The target is a histidine kinase/HSP90-like ATPase domain-containing protein from Pedobacter.

Target sequence: MTTIKNIHPLSAVVLFDLLKREFPDYINTKLDAMLNIDFVHVYNEINVLFPDIIAGTALTISVSDQEITITDNGPDNDFKTALLEEHLTNFIQMKAG

Starting binder sequence: SLSREEEEEEEARNYRELRAIQRRLRRAVRELREGRDPRRTIREALETIRELERRVRAGVFRSPRLELLVLIAEYYAREVRRLRREIEEEEGQ

Folding the sequences together gives this model.
């Protein structure tokens, strides 16, 4: 779980639109891949899915006025979702600053 | 220590090899989806898939970074096999 200060702040709606627009190209560049990336926005949460490589919701983003929290939904000791969390954290930090 | 250096060198070799495999399979998937020269593309991709399978069985990809690359390469391998089936069904018609 990673917590980022929401300095801007970004609302969940704004972050969701930004992720849909920009994160797939960002993560595919980092992974040198062409994976499908899906997003599901429910209230103040955004679920991030990598359906080609991971079953179910890989990461959940929770947005408040003060903090953005990223939760890794992978099984215990699943290091690949931790790497994906790191990339998502870096992306959000670049946009929230 | 010498053991740490040997592990780092092995990791770097495995990363380069897996990345090359993943890139070849990604390219093959793109080419098959575009419909260009499927016979050569399929043959070369199947050879690459056998190489991936051999390396996975040997366990050379053991770090989290390498494990993620293996999952991506395996996804592309599944896509090559699916696209090959579709092309063969179309040609059999």
């Amino acid at each position: 779980m990673t917590t980022i200060k929401n300095i801007h702040p970004l609302s969940a709606v704004v972050l969701f639109d930004l992720l849909k627009r920009e994160f797939p190209d960002y993560i595919n560049t980092k992974l040198d891949a062409m994976l499908n990336i899906d997003f599901v926005h429910v209230y103040n949460e955004i679920n991030v899915l990598f359906p080609d490589i991971i079953a179910g919701t890989a990461l959940t983003i929770s947005v408040s006025d003060q903090e953005i929290t990223i939760t890794d939904n992978g099984p215990d000791n699943d290091f690949k979702t931790a790497l994906l969390e790191e990339h998502l954290t870096n992306f959000i930090q670049m946009k929230a600053g | 220590s010498l053991s740490r250096e040997e592990e780092e060198e092995e990791e770097a070799r495995n990363y380069r090899e897996l990345r090359a495999i993943q890139r070849r399979l990604r390219r093959a998937v793109r080419e098959l989806r575009e419909g260009r020269d499927p016979r050569r593309t399929i043959r070369e991709a199947l050879e690459t898939i056998r190489e991936l399978e051999r390396r996975v069985r040997a366990g050379v990809f053991r770090s989290p970074r390498l494990e993620l690359l293996v999952l991506i390469a395996e996804y592309y391998a599944r896509e090559v096999r699916r696209l090959r089936r579709e092309i063969e069904e179309e040609e059999g018609q």

All structures and effects described here are computed predictions, and none has been confirmed by experiment.

What does P64Q/I72T do in the binder's third helix? It is predicted to be severely damaging, with no reliable binding arrangement found. P64 originally rests against target F79, and I72 against target L31, A33 and L35. Polar replacements probably suit these greasy surfaces poorly, though neither mutation is isolated. The starting design remains the parent sequence, the best so far and the basis for the next trial.

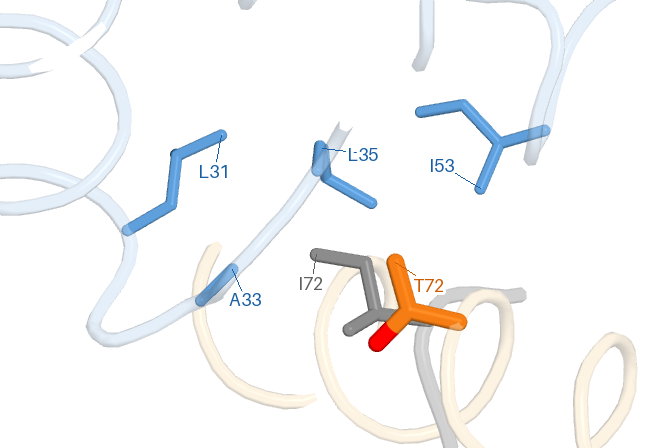
I72T is shown with target L31, A33, L35 and I53; close-ups have the old side chain in gray, the new one in orange and target residues in blue. Throughout, dashed lines are the polar contacts of just the one model drawn; a bond that most other predictions lack is treated as absent in the text.

How does R26K, in the first helix, fare? Predicted binding is improved. Lysine keeps arginine's salt bridge to target D32 and its contact with A33 and M34 in the same loop, but gives up a hydrogen bond to the D32 backbone. The slimmer side chain may fit this loop more easily. R26K enters the parent sequence.

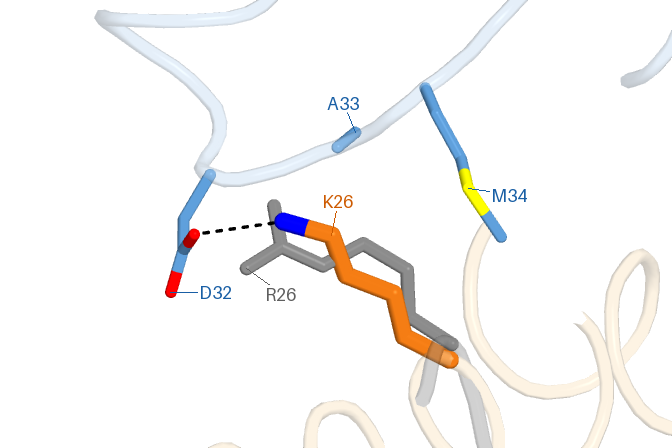
R26K is shown with target D32, A33 and M34.

What follows from K26R/Y75K? The mutations are predicted to be very damaging, and no dependable complex emerges. K26R merely restores the starting sequence, which does form a modelled complex, so the collapse points to Y75K. The tyrosine lies against target L35 and D52, and a flexible, charged lysine presumably cannot replace its broad ring.

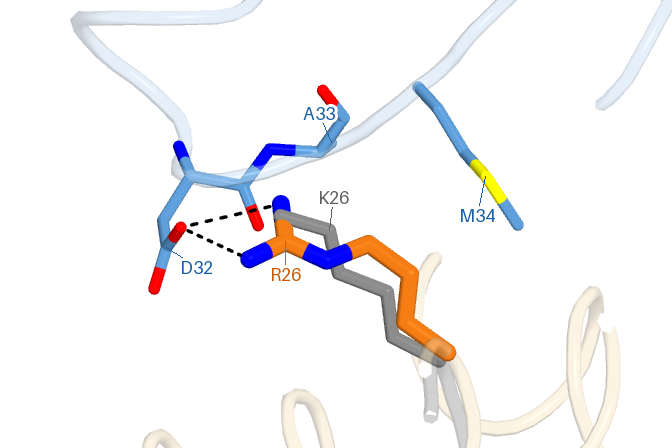
K26R is shown with target D32, A33 and M34.

What is the effect of Q22K/L69Y, in the first and third helices? The modelled interaction gets stronger. K22 keeps glutamine's hydrogen bond to the target D32 backbone, adds one to the L31 backbone and forms a salt bridge with D32. Y69 grazes target L31 and L83, where leucine made no lasting contact. Binder R65 and E67 also settle against target F79 and K80, respectively. The added positive charge is a plausible cause, but the credit cannot be divided. Both mutations are carried forward.

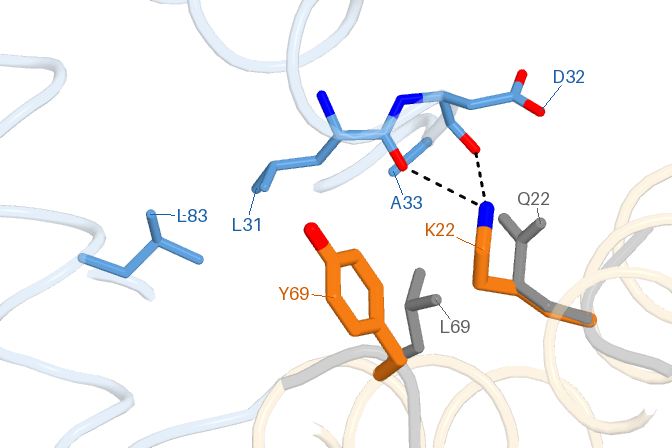
Q22K and L69Y are shown with target L31, D32, A33 and L83.

How does the parent sequence respond to R23Y/P64L? Predicted binding is reduced. Tyrosine only brushes target D32, with which R23 forms a salt bridge, while leucine meets target F79 as proline does. Binder R65 loses F79, and binder E67 and L68 lose their salt bridge and packing, respectively, with target K80. The cost could arise in either helix.

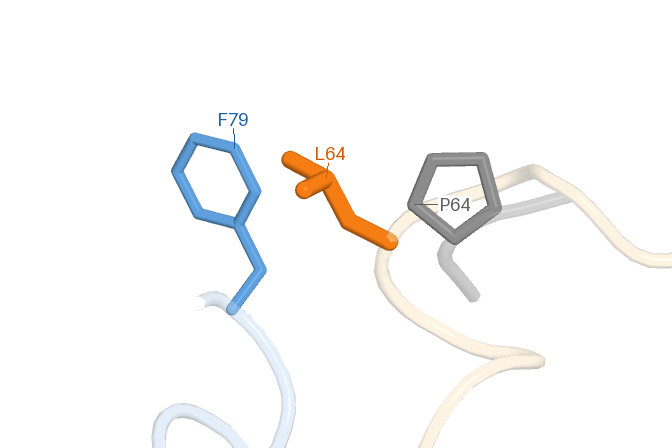
P64L is shown with target F79.

What happens with R33M, in the first helix? It is predicted to be damaging. The arginine only skims target M34, methionine makes no persistent contact, and binder R65 comes away from target F79. These small changes do not clearly explain the result.

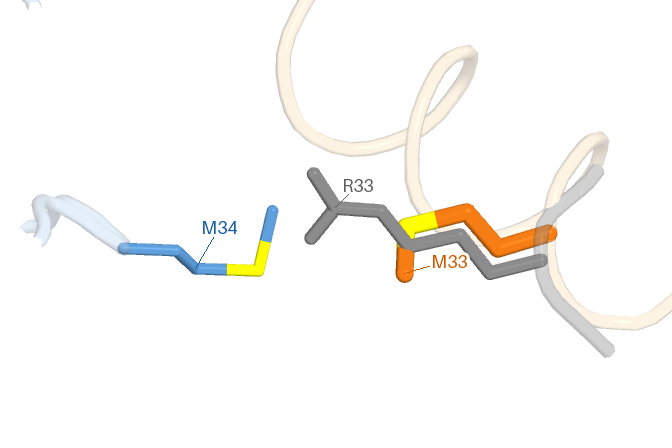
R33M is shown with target M34.

What does I49A/Y69N, in the second and third helices, bring? It is predicted to be advantageous. Position 49 has no regular contact with the target either way, and asparagine gives up tyrosine's faint touch on target L31 and L83. Binder P64 also leaves target F79, and binder L68 leaves target L83. The contacts do not account for the gain, which might reflect how the binder's helices sit together. Both mutations join the parent sequence.

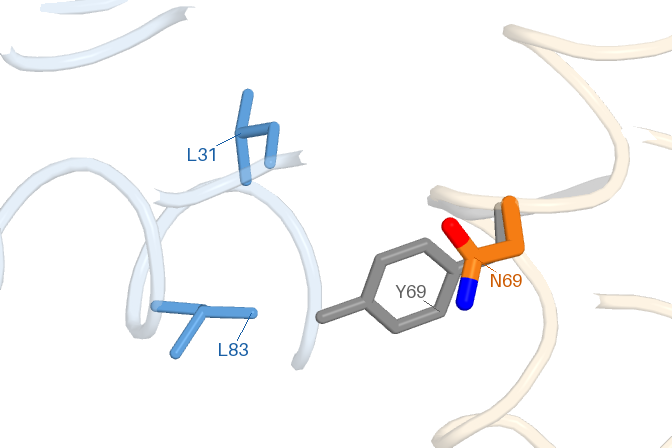
Y69N is shown with target L31 and L83.

How does E67D/R78P play out in the third helix? Predicted binding is drastically reduced, without a credible docked structure. In the parent sequence, E67 forms a salt bridge with target K80 despite the like charge of target D78 nearby, and R78 hydrogen-bonds to the target D52 backbone. Aspartate has less reach, while proline cannot donate that bond and tends to break helices. Either could be responsible.

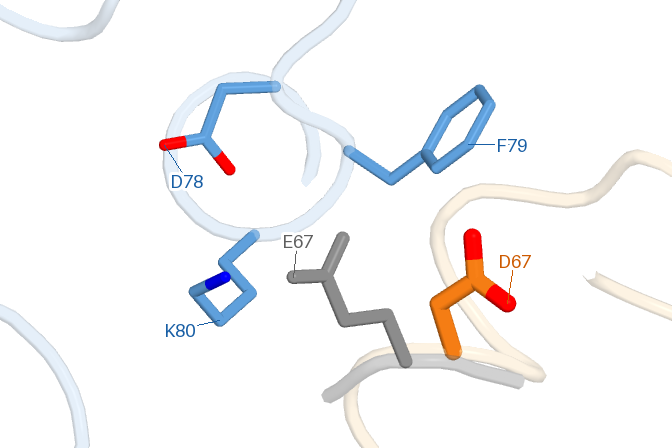
E67D is shown with target D78, F79 and K80.

What comes of L68F/Y76F, also in the third helix? The modelled interaction gets much weaker. L68 nestles among target L31, K80 and L84, and phenylalanine additionally reaches I53, F79 and L83. Binder R65 loses target F79, however, and binder E67 shifts its packing from target K80 to F79. F76 lies against target A33 and M34 but lacks the hydroxyl for tyrosine's hydrogen bond to the M34 backbone. Crowding, the missing bond or both may outweigh the wider contact.

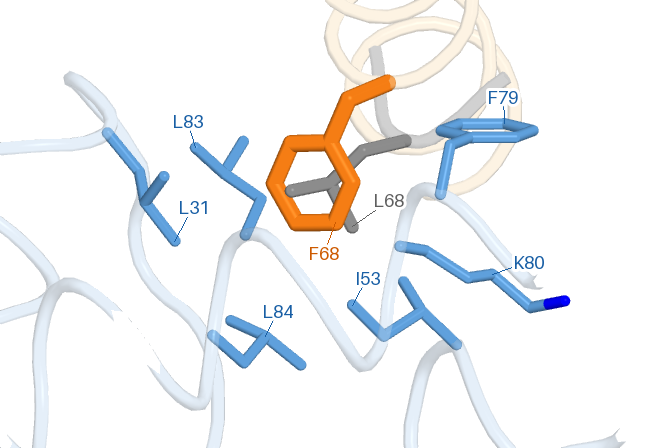
L68F is shown with target L31, I53, F79, K80, L83 and L84.

Where does R23H/L68Y leave the design? Predicted binding is sharply reduced. Histidine replaces the salt bridge to target D32 with a hydrogen bond and close contact, while binder R19 and K22 gain salt bridges to it. Y68 spreads onto target F79 and L83, and binder R65 and E67 again lose their packing against target F79 and K80. The repetition suggests that a ring at 68 displaces its neighbors.

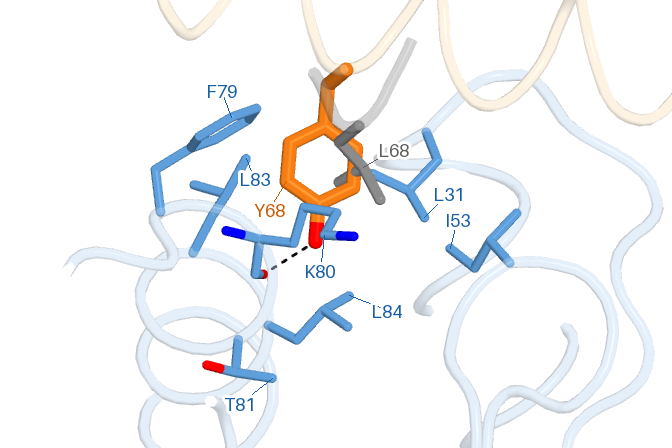
L68Y is shown with target L31, I53, F79, K80, T81, L83 and L84.

What is the outcome of K26T/E67T? The pair is predicted to be highly damaging. T26 loses lysine's hold on target D32, A33 and M34, while T67 still touches target K80 but cannot form a salt bridge. Binder V29 and R65 also part from target M34 and F79. Short, neutral side chains probably lack the reach and charge these sites favor, though their separate costs are unknown.

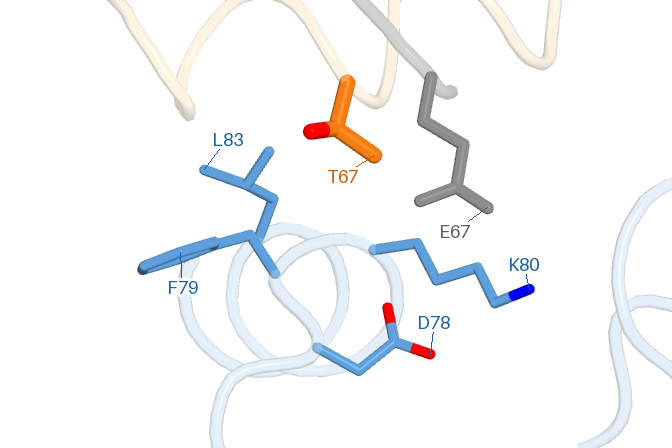
E67T is shown with target D78, F79, K80 and L83.

How does the third helix take R65S/I72L? The modelled interaction becomes far weaker. Serine loses arginine's contact with target F79, and leucine keeps target A33, L35 and I53 but misses L31. Binder P64 and Y75 pick up target F79 and I53, while binder R78 loses its hydrogen bond to target D52. Side-chain length at 65 and branching at 72 may both matter.

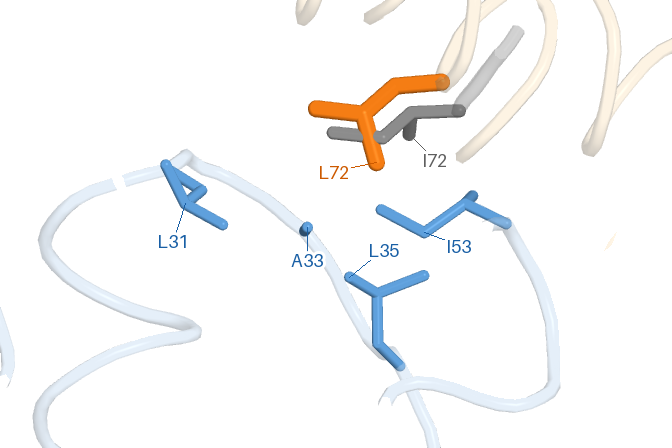
I72L is shown with target L31, A33, L35 and I53.

What results from R33K/E67M? Predicted binding is greatly reduced. K33 lacks arginine's glancing contact with target M34, and M67 gives up both the salt bridge and the packing with target K80. Binder P64 and L68 regain target F79 and L83, without rescuing the design. Losing the charge pair seems the likelier cause, although this trial does not isolate it.

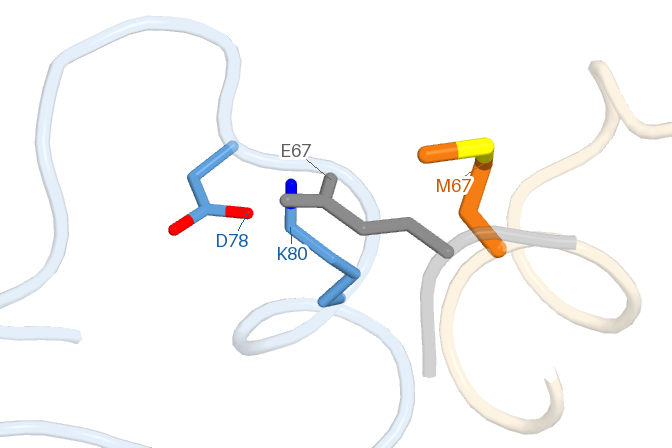
E67M is shown with target D78 and K80.

What does R23H do by itself? It is predicted to be tolerated, with essentially no change, and the parent sequence is kept. Histidine makes no sustained contact in place of the salt bridge to target D32, and binder I72 slips off target L31. That bridge appears dispensable here, perhaps because binder K26 also pairs with D32. The result implicates L68Y in the earlier R23H/L68Y loss.

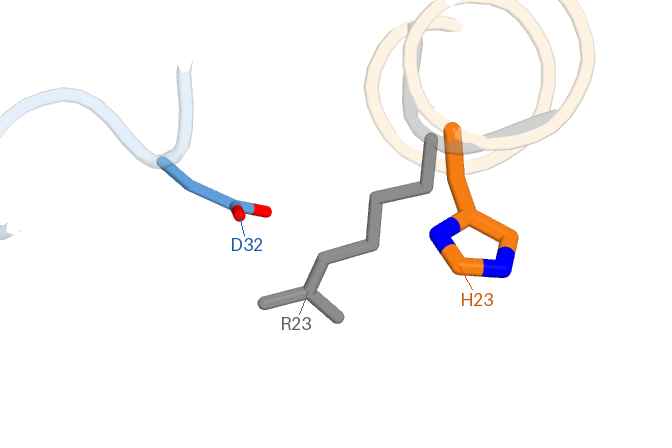
R23H is shown with target D32.

How do the first and third helices respond to R30A/L71I? The modelled interaction gets weaker. Alanine still touches target M34, and isoleucine still meets target I53 and K80. Yet binder R65 loses target F79, and binder E67 loses its packing and salt bridge with K80. Altered branching at 71 might shift the helix, but R30A could also contribute.

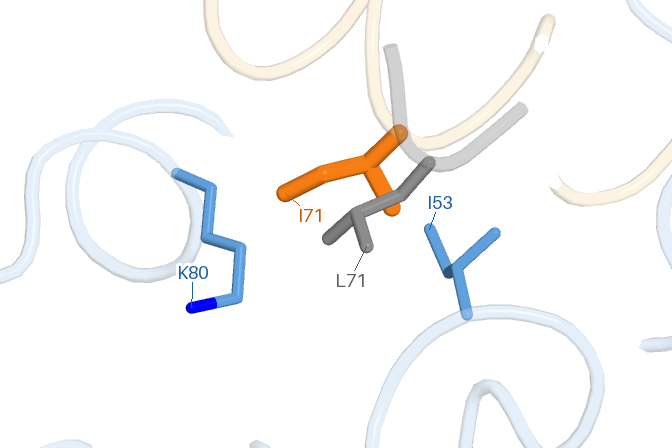
L71I is shown with target I53 and K80.

What is the consequence of L68M/Y76F? Predicted binding is reduced. Methionine keeps target K80 and L84 but trades L31 for L83, and F76 again rests against target A33 and M34 without the backbone hydrogen bond. Binder I72 loses target L35 and I53. The drop is smaller than with L68F/Y76F, suggesting that a flexible chain is easier to accommodate at 68 than a ring.

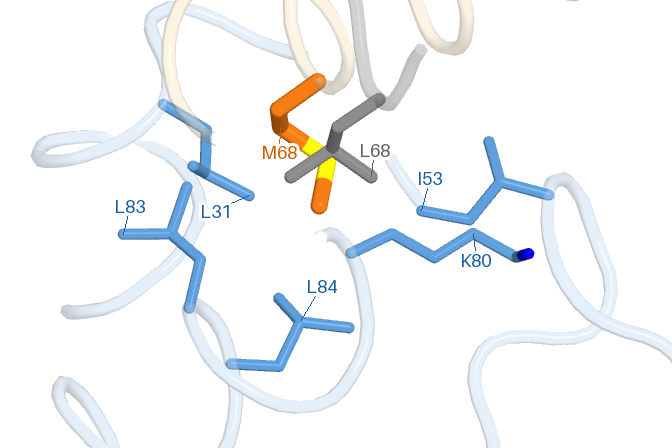
L68M is shown with target L31, I53, K80, L83 and L84.

What about R23L/R33K, both in the first helix? The combination is predicted to be damaging. L23 scarcely reaches target D32, and K33 loses the light touch on target M34. Binder R19 gains a salt bridge to D32, but binder K26 loses its own, and binder R65 leaves target F79. Since R23H is tolerated, the missing bridge from 23 is unlikely to be the whole explanation. The milder loss than with R33K/E67M also points to E67M as costly.

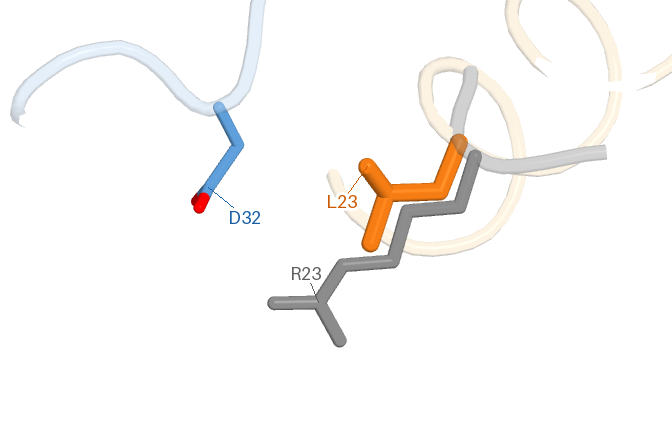
R23L is shown with target D32.

What changes with L68A alone? The modelled interaction gets much weaker. Alanine touches only target L83, abandoning L31, K80 and L84. Binder E67 loses its salt bridge to K80 and moves against target F79, which binder R65 leaves, while binder Y75 gains target I53. Alanine probably underfills a space that aromatic rings overfill.

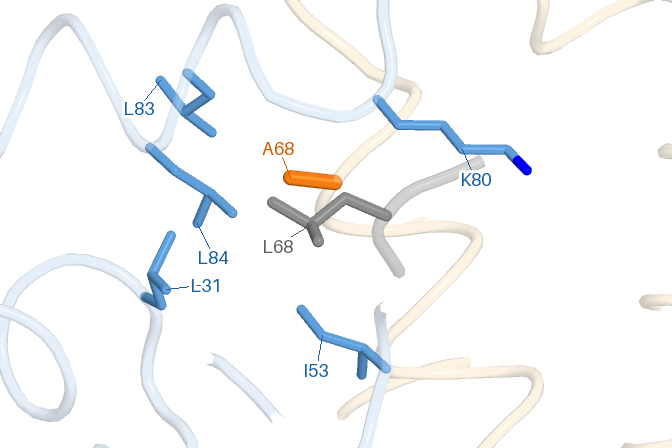
L68A is shown with target L31, I53, K80, L83 and L84.

How does L71I/Y75D fare in the third helix? It is predicted to be severely damaging, and no trustworthy complex is found. In the parent sequence, L71 sits against target I53 and K80, and Y75 against target L35 and D52. L71I leaves the complex intact when paired with R30A, so Y75D is the stronger suspect: it removes the ring and would bring a negative charge near D52.

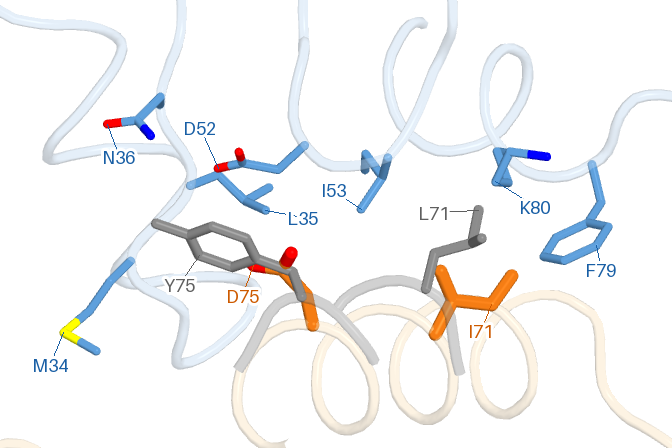
Y75D and L71I are shown with target M34, L35, N36, D52, I53, F79 and K80.

The best design overall carries Q22K, R26K, I49A and L69N. Its interface is modelled with confidence, and its predicted binding is much improved over the start.

Final binder sequence: SLSREEEEEEEARNYRELRAIKRRLKRAVRELREGRDPRRTIREALETARELERRVRAGVFRSPRLELNVLIAEYYAREVRRLRREIEEEEGQ

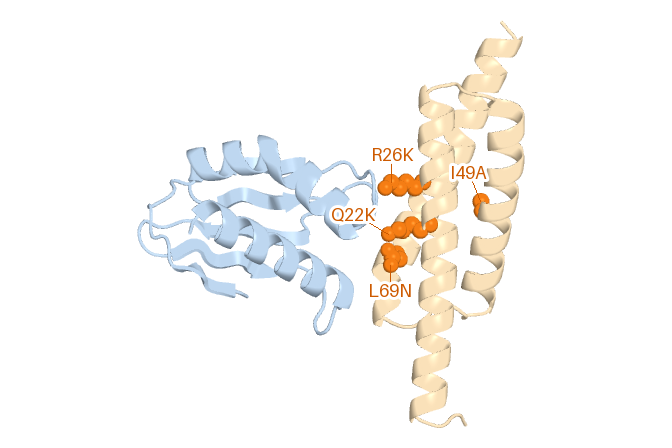
The final complex is shown with the target in pale blue, the binder in pale orange and side chains that differ from the start as orange spheres.

On the binder's first helix, the predictions favor positive side chains around target D32. Lysine outperforms arginine at 26, K22 hydrogen-bonds to the target L31 backbone, and position 23 accepts histidine. V29 and R30 lie against target M34, and arginine is the safer choice at 33.

On the third helix, they favor closely fitted hydrophobic side chains: L68 among target L31, K80 and L84, L71 against I53 and K80, and I72 against L31, A33, L35 and I53. Binder Y75 supplies a ring beside target L35 and D52, while binder Y76 and R78 hydrogen-bond to the backbones of target M34 and D52. Binder E67 pairs with target K80, and binder R65 leans on target F79. Apart from position 68, much of this evidence comes from paired mutations.

The predictions argue against rings or alanine at 68, a charged residue at 75, shortening or neutralizing E67, and probably proline at 78. Touching more of the target is no guarantee of better predicted binding, especially when neighboring contacts are displaced.